# A nanobody on the helix and strands of a DUF4242 protein

The surface covered by this nanobody was a helix and the neighbouring strands of a DUF4242 domain-containing protein from Rhodobacterales. Charged at one end and rich in alanine at the other, the helix offered both polar and nonpolar partners.

Target sequence: MSLQLLCRLDTTDPAALRAALSDDAEDQRNAGLSLLQLWTEDGANTLWCLFEANDRAKAEAWLQRAAADTHGRRAGVTGSQAHFLRTA

Starting nanobody: EVQLVESGGGLVQPGGSLRLSCAASGFTIGDYSISWVRQAPGKGLEWVSYISGGEGRTNYADSVKGRFTISRDNSKNTLYLQMNSLRAEDTASYYCARFEDGLWMFDVWGQGTLVTVSS

Modelled complex:
């Protein structure tokens, strides 16, 4: 079954974070990630992203690069989570 | 106490090689994904390579592929970065950093070791 990556991003500036995610589209594609869904959490400053992950190793590298990139904090990120998932 | 300590940096000529070490204490290095991340003078952080916990899957930034090799020796609780064919643009402080599963962040950083590539 296909591998998926579910991400949660808490932020003080949801618009800036959404723009940053859009600007990252080429790096996501090069990492084998296809954005399937982007949500804003009702009543919270939280974005949820669901990706199809076509290459586990490249997706892991993308997570490491994103964690190292200090620009994420400029979009007001205050918390984050990422989980690799498969259909049960 | 959880700690990472890098060593092995120094001055090297272009085309040369160095091996960096990252000694872990307070946790088992093989249970975590660990990365090398570098910072050139006056620049931001650039991710270089990681090795995953468990099976030891590796990946590299395009800028270092084919020249750098990450490895781990669980019996010594130590991570290595073998750097070959060094270039001036590899000049940086090199850090190892532990990735916290599920939190999408590095929670333990070493103090760094300086690599200078200059003729």
């Amino acid at each position: 079954m296909s591998l998926q990556l579910l991400c949660r991003l808490d932020t003080t500036d949801p618009a800036a974070l959404r723009a940053a995610l859009s600007d990252d589209a080429e790096d996501q594609r090069n990492a084998g990630l296809s954005l399937l869904q982007l949500w804003t959490e009702d009543g919270a400053n939280t974005l949820w992203c669901l990706f199809e992950a076509n290459d586990r190793a490249k997706a892991e590298a993308w997570l490491q690069r994103a964690a190292a990139d200090t620009h994420g904090r400029r979009a007001g990120v205050t918390g984050s989570q990422a989980h690799f998932l498969r259909t049960a | 106490e959880v700690q990472l300590v890098e060593s092995g940096g120094g001055l090297v000529q272009p085309g040369g090689s160095l091996r960096l070490s990252c000694a872990a204490s307070g946790f088992t290095i093989g249970d975590y994904s660990i990365s090398w991340v570098r910072q050139a003078p006056g620049k931001g952080l650039e991710w270089v390579s990681y090795i995953s916990g468990g099976e030891g899957r590796t990946n590299y930034a395009d800028s270092v592929k084919g020249r750098f090799t990450i490895s781990r020796d669980n019996s010594k609780n130590t991570l290595y970065l073998q750097m070959n064919s060094l270039r001036a643009e590899d000049t940086a402080s090199y850090y190892c950093a532990r990735f916290e599963d599920g939190l999408w962040m590095f929670d333990v950083w070493g103090q760094g070791t300086l690599v200078t590539v200059s003729s």

Residues are numbered sequentially along each chain, not by an antibody scheme. All structures and binding effects here came from computation, not measurement.

At the start, the binder's CDR2 met the helix around target R56, A57 and E60, while CDR1 and the framework lay against target Q64 and its neighbours. CDR3 bridged the helix and the strand running from target S80 to F84. Each candidate carried one substitution in the parent, meaning the best design so far, and only an improvement replaced that parent.

## The binder's loops along the helix

The first candidate carried F99→E in CDR3, where the phenylalanine had rested against target L63, Q64 and A67. In this variant, the binder's predicted hold on the target was far weaker. No reliable bound arrangement emerged. Probably a charged carboxylate was a poor substitute for a broad nonpolar ring against the helix.

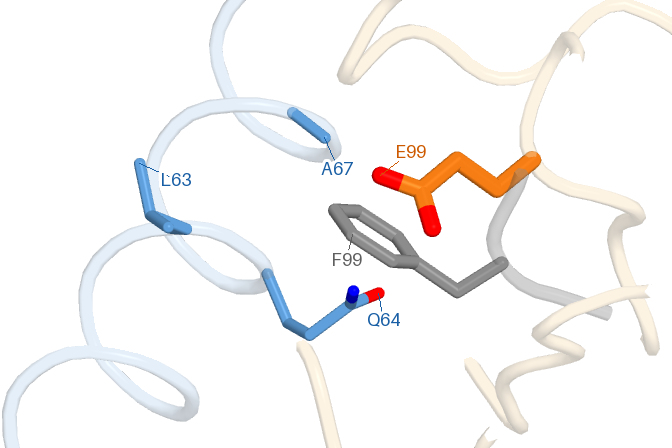
The binder's F99→E substitution, with the old side chain in gray, the new one in orange and target L63, Q64 and A67 in blue. Dashes in these pictures mark polar contacts in a single prediction; some don't hold up in repeat predictions, and the text doesn't count them.

M105→R changed a CDR3 methionine that only grazed target A67. Against the parent, the predicted advantage went to the variant, and R105 was carried forward. The arginine also just grazed that alanine, although binder R57 now leaned on target R56. A charged side chain may have suited this peripheral position, but the contacts did not clearly explain the gain.

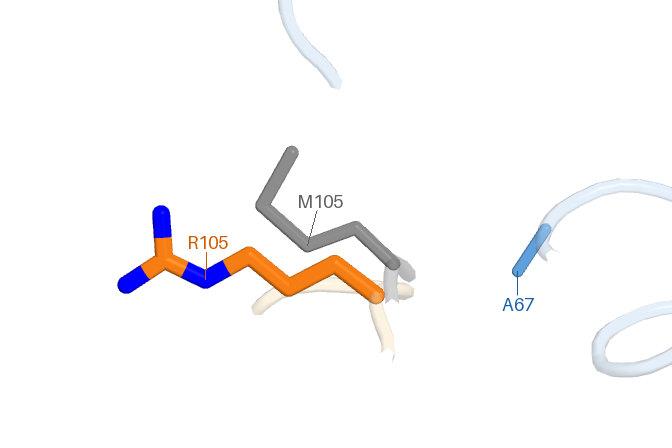
M105→R in the binder, beside target A67.

N59→L replaced a CDR2 asparagine lying against target A61. When it was introduced, modelled binding weakened. Leucine merely brushed target A57 and A61, binder Y50 lost its hydrogen bond to the target A57 backbone, and binder R57 no longer leaned on target R56. A branched, nonpolar side chain may have unsettled this polar part of the loop.

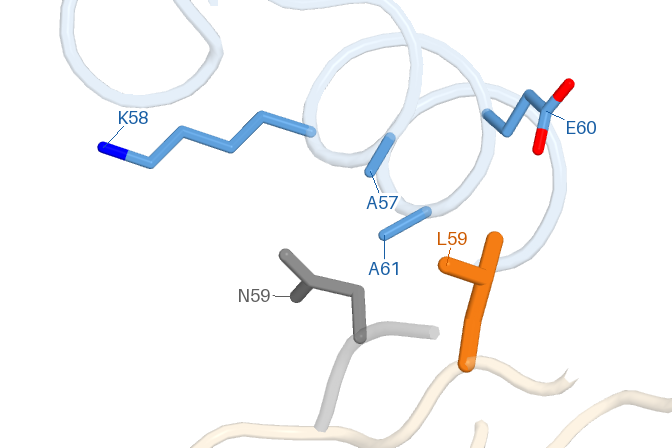
N59→L in the binder, with target A57, K58, E60 and A61.

S35→M altered the CDR1 serine that hydrogen-bonded to target Q64. The prediction was that it weakened binding greatly. The variant could not be placed on the target with confidence. Methionine lacks the hydroxyl and is much longer, so it probably both removed the bond and crowded the helix.

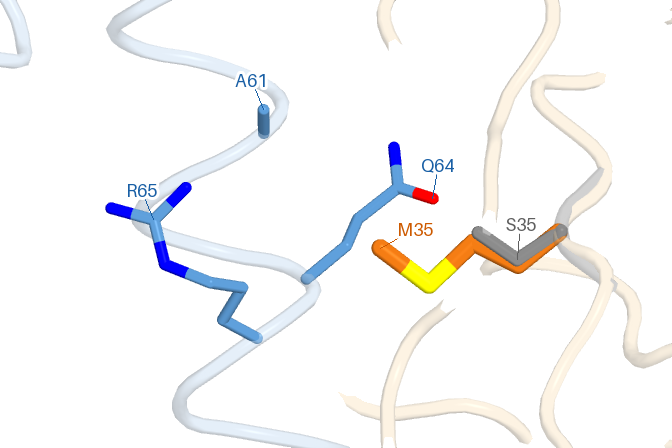
The S35→M variant laid onto its parent's pose, with target A61, Q64 and R65.

R57→F exchanged a CDR2 arginine that formed a salt bridge with target E60 while lying against the like-charged target R56. With phenylalanine present, the binder's hold was predicted to loosen. The ring kept neither contact and only skimmed target A57. A bulky hydrophobic group presumably had little to gain at this charged end of the helix.

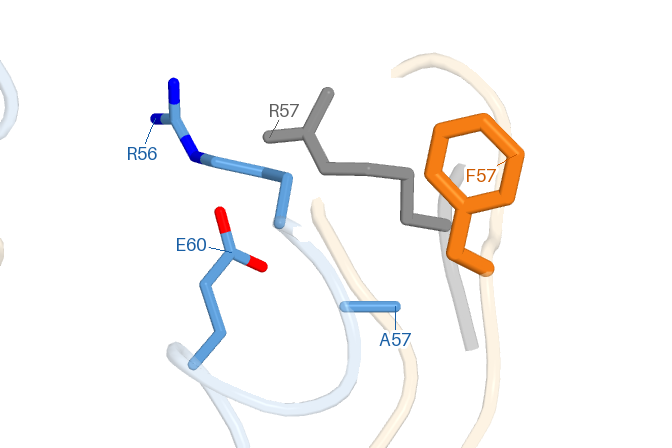
R57→F in the binder, near target R56, A57 and E60.

F99→I replaced the CDR3 ring, which in this parent touched target L63 and Q64. The variant's computed hold on the target was weaker. Isoleucine kept only target Q64. In CDR2, the hydrogen bond to the target A57 backbone passed from binder Y50 to N59, and some packing was lost. The shorter, branched side chain apparently could not fill the ring's space.

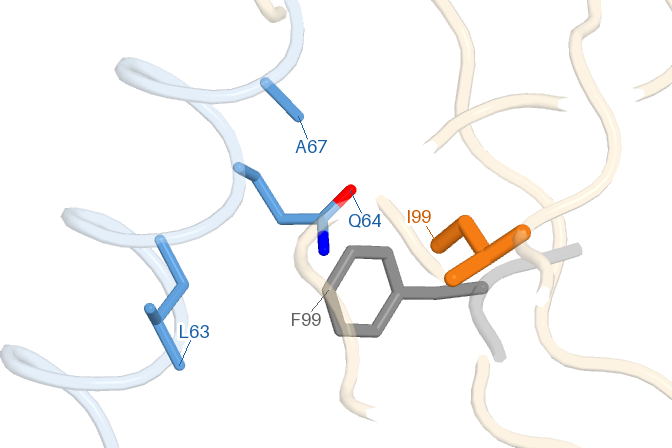
F99→I in the binder, facing target L63, Q64 and A67.

Y50→W changed a CDR2 tyrosine that hydrogen-bonded to target E60 and the A57 backbone while covering target E60, A61 and Q64. In predicted binding, the parent had a large advantage. Tryptophan still touched target E60 and Q64, but lost both hydrogen bonds and the contact with target A61. The larger indole probably could not reproduce the fit of tyrosine's ring and hydroxyl.

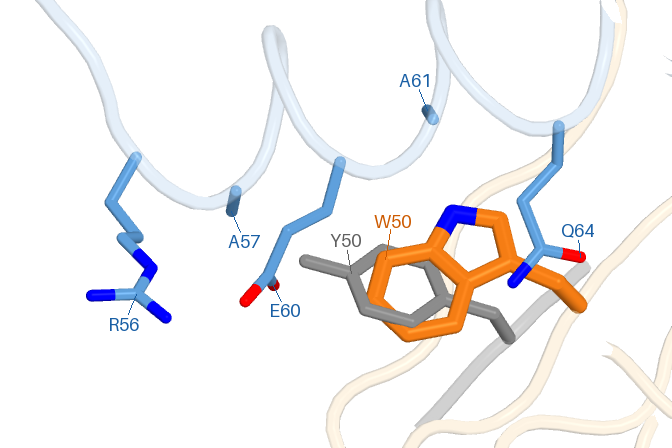
Y50→W in the binder, with target R56, A57, E60, A61 and Q64.

R57→D reversed the charge of the binder arginine that lay against target R56 and paired with target E60. Once it was introduced, predicted binding weakened sharply. Aspartate made only a glancing contact with target A57. Its negative charge was probably unwelcome near target E60, and no compensating salt bridge formed with target R56.

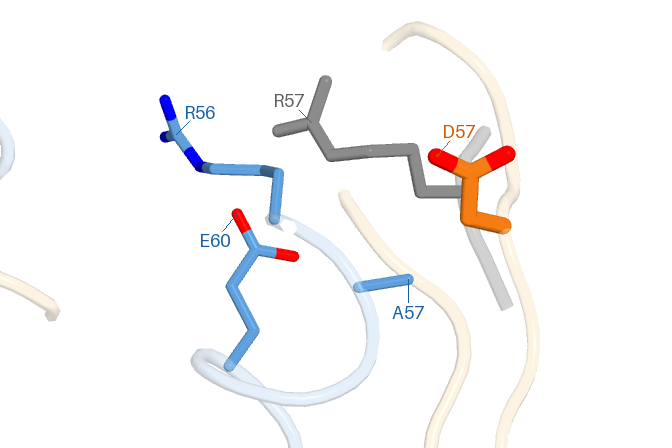
R57→D in the binder, near target R56, A57 and E60.

## The target's strand and the helix beside it

L103→I rearranged a CDR3 side chain in light contact with target S80 and Q81. The expectation from modelling was that binding stayed about the same, so leucine was retained. Isoleucine hydrogen-bonded to target S80 through its backbone. Such a bond needs no particular side chain, which may explain why the two isomers served equally.

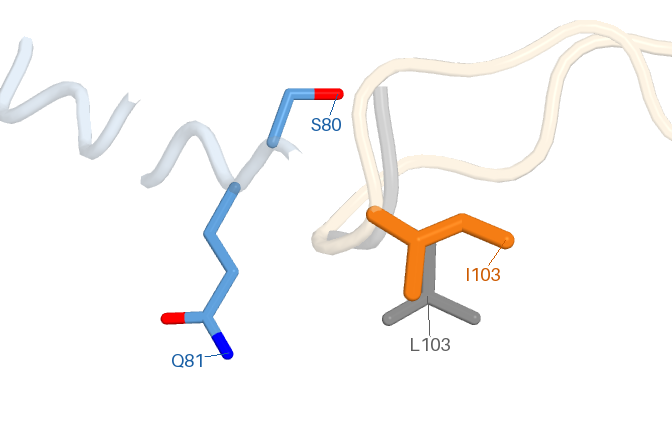
L103→I in the binder, beside target S80 and Q81.

F99→M put a flexible chain in place of the ring lying on target L63 and Q64. With methionine there, the modelled hold loosened greatly. The new residue only brushed target Q64 and A67. Binder N59 gained a hydrogen bond to the target A57 backbone and binder L103 settled against target Q81, but these apparently could not make up for the ring's flat packing surface.

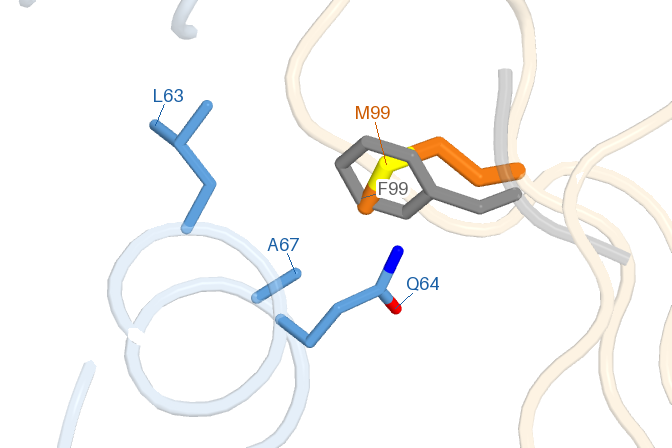
F99→M in the binder, facing target L63, Q64 and A67.

F99→L offered leucine to the same target pair, L63 and Q64. In this candidate, the predicted hold was much weaker. Leucine scarcely reached target Q64, and binder N59 again took over from Y50 in bonding to the target A57 backbone. Hydrophobicity alone seemed insufficient at this position, where size and shape probably mattered too.

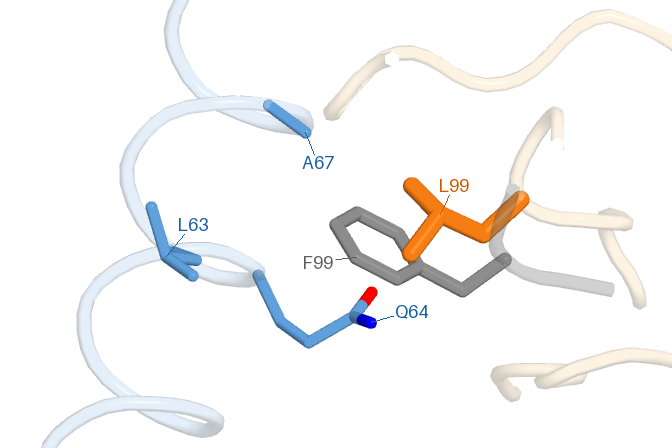
F99→L in the binder, with target L63, Q64 and A67.

N59→H exchanged the CDR2 asparagine that touched target A61. Against the parent, predicted binding was roughly a tie, and asparagine stayed. Histidine kept that contact and added one with target K58. Since histidine was tolerated where leucine was not, polarity may have counted for more here than extra contact.

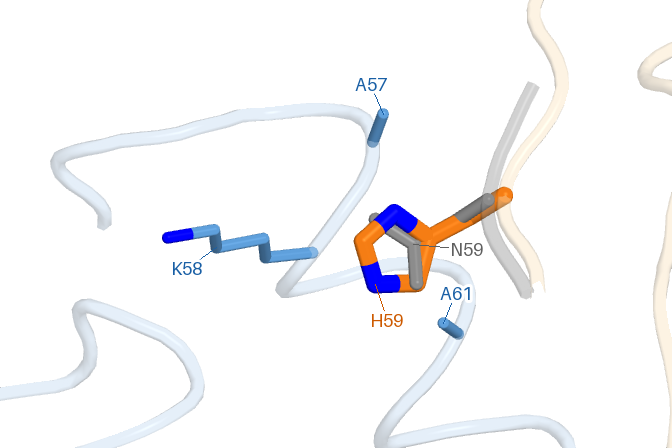
N59→H in the binder, near target A57, K58 and A61.

D101→V replaced a CDR3 aspartate that made only slight contact with target A82. When valine was introduced, computed binding improved, and this candidate became the parent, carrying both R105 and V101. Valine sat against target F84 on the strand. The likely benefit was that a compact hydrophobic group could cover an aromatic surface, whereas a carboxylate prefers to stay in water.

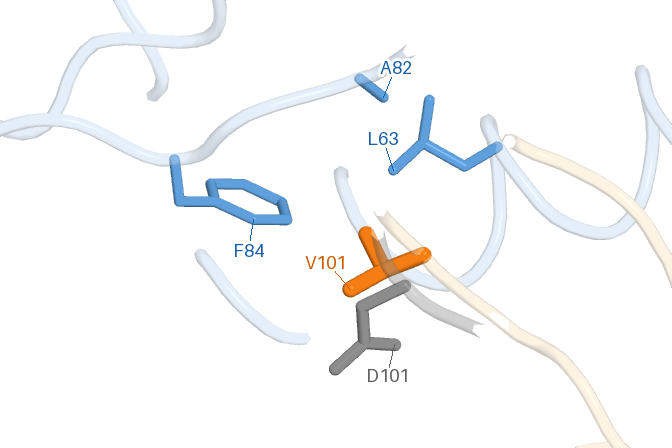
D101→V in the binder, with target L63, A82 and F84.

## The helix face from target R56 to A68

F99→N placed a small amide where the ring now touched target L63, Q64 and A67. The prediction was that it weakened binding severely. Asparagine hydrogen-bonded to target Q64 but gave up the ring's packing. Although some contacts formed elsewhere, binder Y50 lost its contacts with target A57 and A61. The new polar bond was probably poor compensation for the missing nonpolar surface.

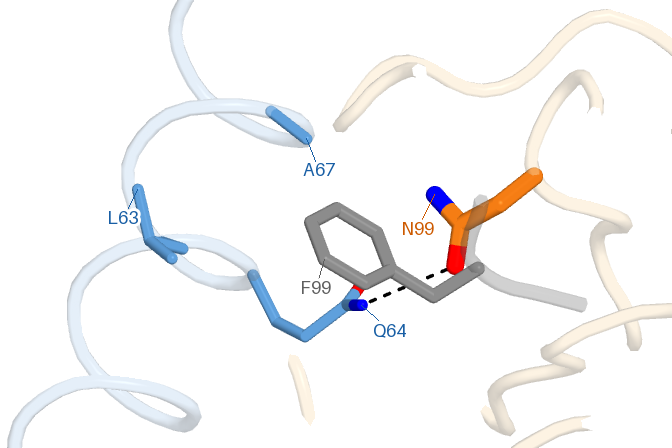
F99→N in the binder, facing target L63, Q64 and A67.

F106→I changed another CDR3 phenylalanine, which spanned target Q64, A67 and A68. With isoleucine present, the hold was expected to loosen markedly. It still met both alanines but no longer reached target Q64. The ring's greater span was probably needed to cover successive turns of the helix.

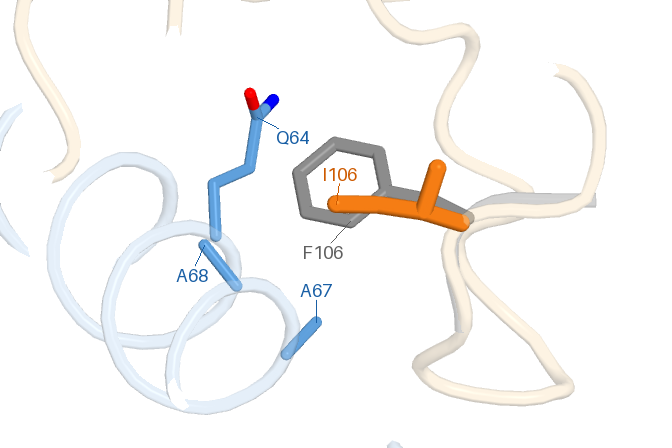
F106→I in the binder, against target Q64, A67 and A68.

R57→S shortened the CDR2 arginine, which touched target R56 and A57 and formed the salt bridge with target E60. In this variant, the predicted hold was stronger, and S57 joined V101 and R105 in the parent. Serine itself made no lasting contact. Elsewhere, binder S33 gained a hydrogen bond to target E60 as binder Y50 lost its own. In the binder's framework, W47 gained a hydrogen bond to target Q64 and L45 met target A68.

The salt bridge was therefore dispensable in this parent. A small, neutral, polar residue may have relieved repulsion from target R56 and let the binder settle, without phenylalanine's bulk or aspartate's negative charge.

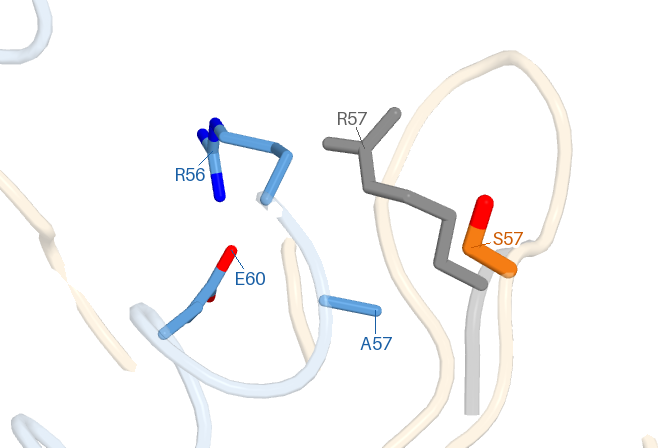
R57→S in the binder, near target R56, A57 and E60.

T58→S removed a methyl group from a CDR2 threonine with no persistent target contact. The computed comparison with the parent was about even, so threonine remained. Serine did not engage the target either, and the contact between binder L45 and target A68 disappeared at no evident cost. The methyl group probably contributed little to the interface.

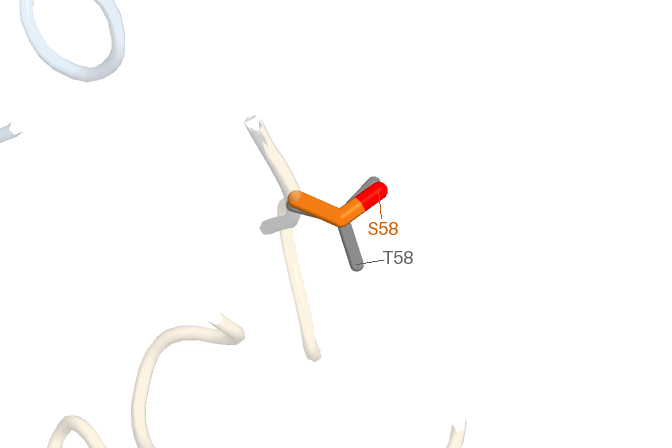
T58→S in the binder, with no target residue near enough to be drawn.

F99→V put a short, branched side chain where the ring lay against target E60, L63 and Q64. When it was introduced, predicted binding fell steeply. No trustworthy pose was obtained, so there were no new contacts to interpret. Valine was presumably too small to support the helix as the ring had.

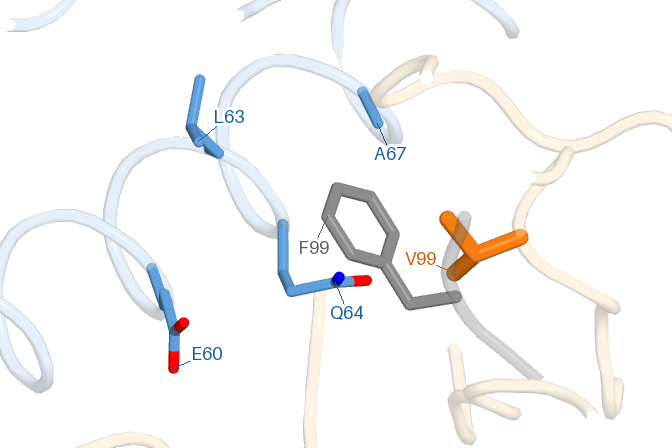
F99→V in the binder, with target E60, L63, Q64 and A67.

## The whole interface

The best design combined R57→S, D101→V and M105→R. It was predicted to bind far better than the starting nanobody, and its interface was modelled with confidence.

Final nanobody: EVQLVESGGGLVQPGGSLRLSCAASGFTIGDYSISWVRQAPGKGLEWVSYISGGEGSTNYADSVKGRFTISRDNSKNTLYLQMNSLRAEDTASYYCARFEVGLWRFDVWGQGTLVTVSS

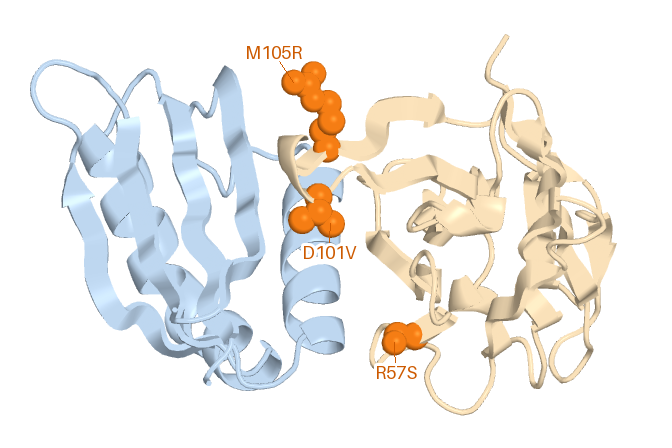
The final complex, with the target in pale blue, the binder in pale orange and the side chains changed from the start as orange spheres.

Above all, the predictions favored aromatic side chains along the target helix. Binder F99 covered target E60, L63 and Q64, binder F106 covered target Q64, A67 and A68, and binder Y50 combined packing with a hydrogen bond to the target A57 backbone. Among these rings, the small binder residues S33 and S35 supplied hydrogen bonds to target E60 and Q64, respectively.

Binder W104 lodged between the helix and strands, among target residues including C7, L9, W62 and L63. Binder W47 lay along the helix, and binder G102 paired backbone to backbone with target A82. These binder positions were never varied, so their importance was inferred from contacts alone.

Around that core, the predictions favored a binder with a compact hydrophobic residue at 101 against target F84, a small neutral one at 57 and a polar one at 59. They also preferred arginine at 105, for unclear reasons, and tolerated conservative changes at 58 and 103. They argued against a non-aromatic residue at 99, isoleucine at 106, tryptophan at 50, a long side chain at 35, and a hydrophobic ring or negative charge at 57.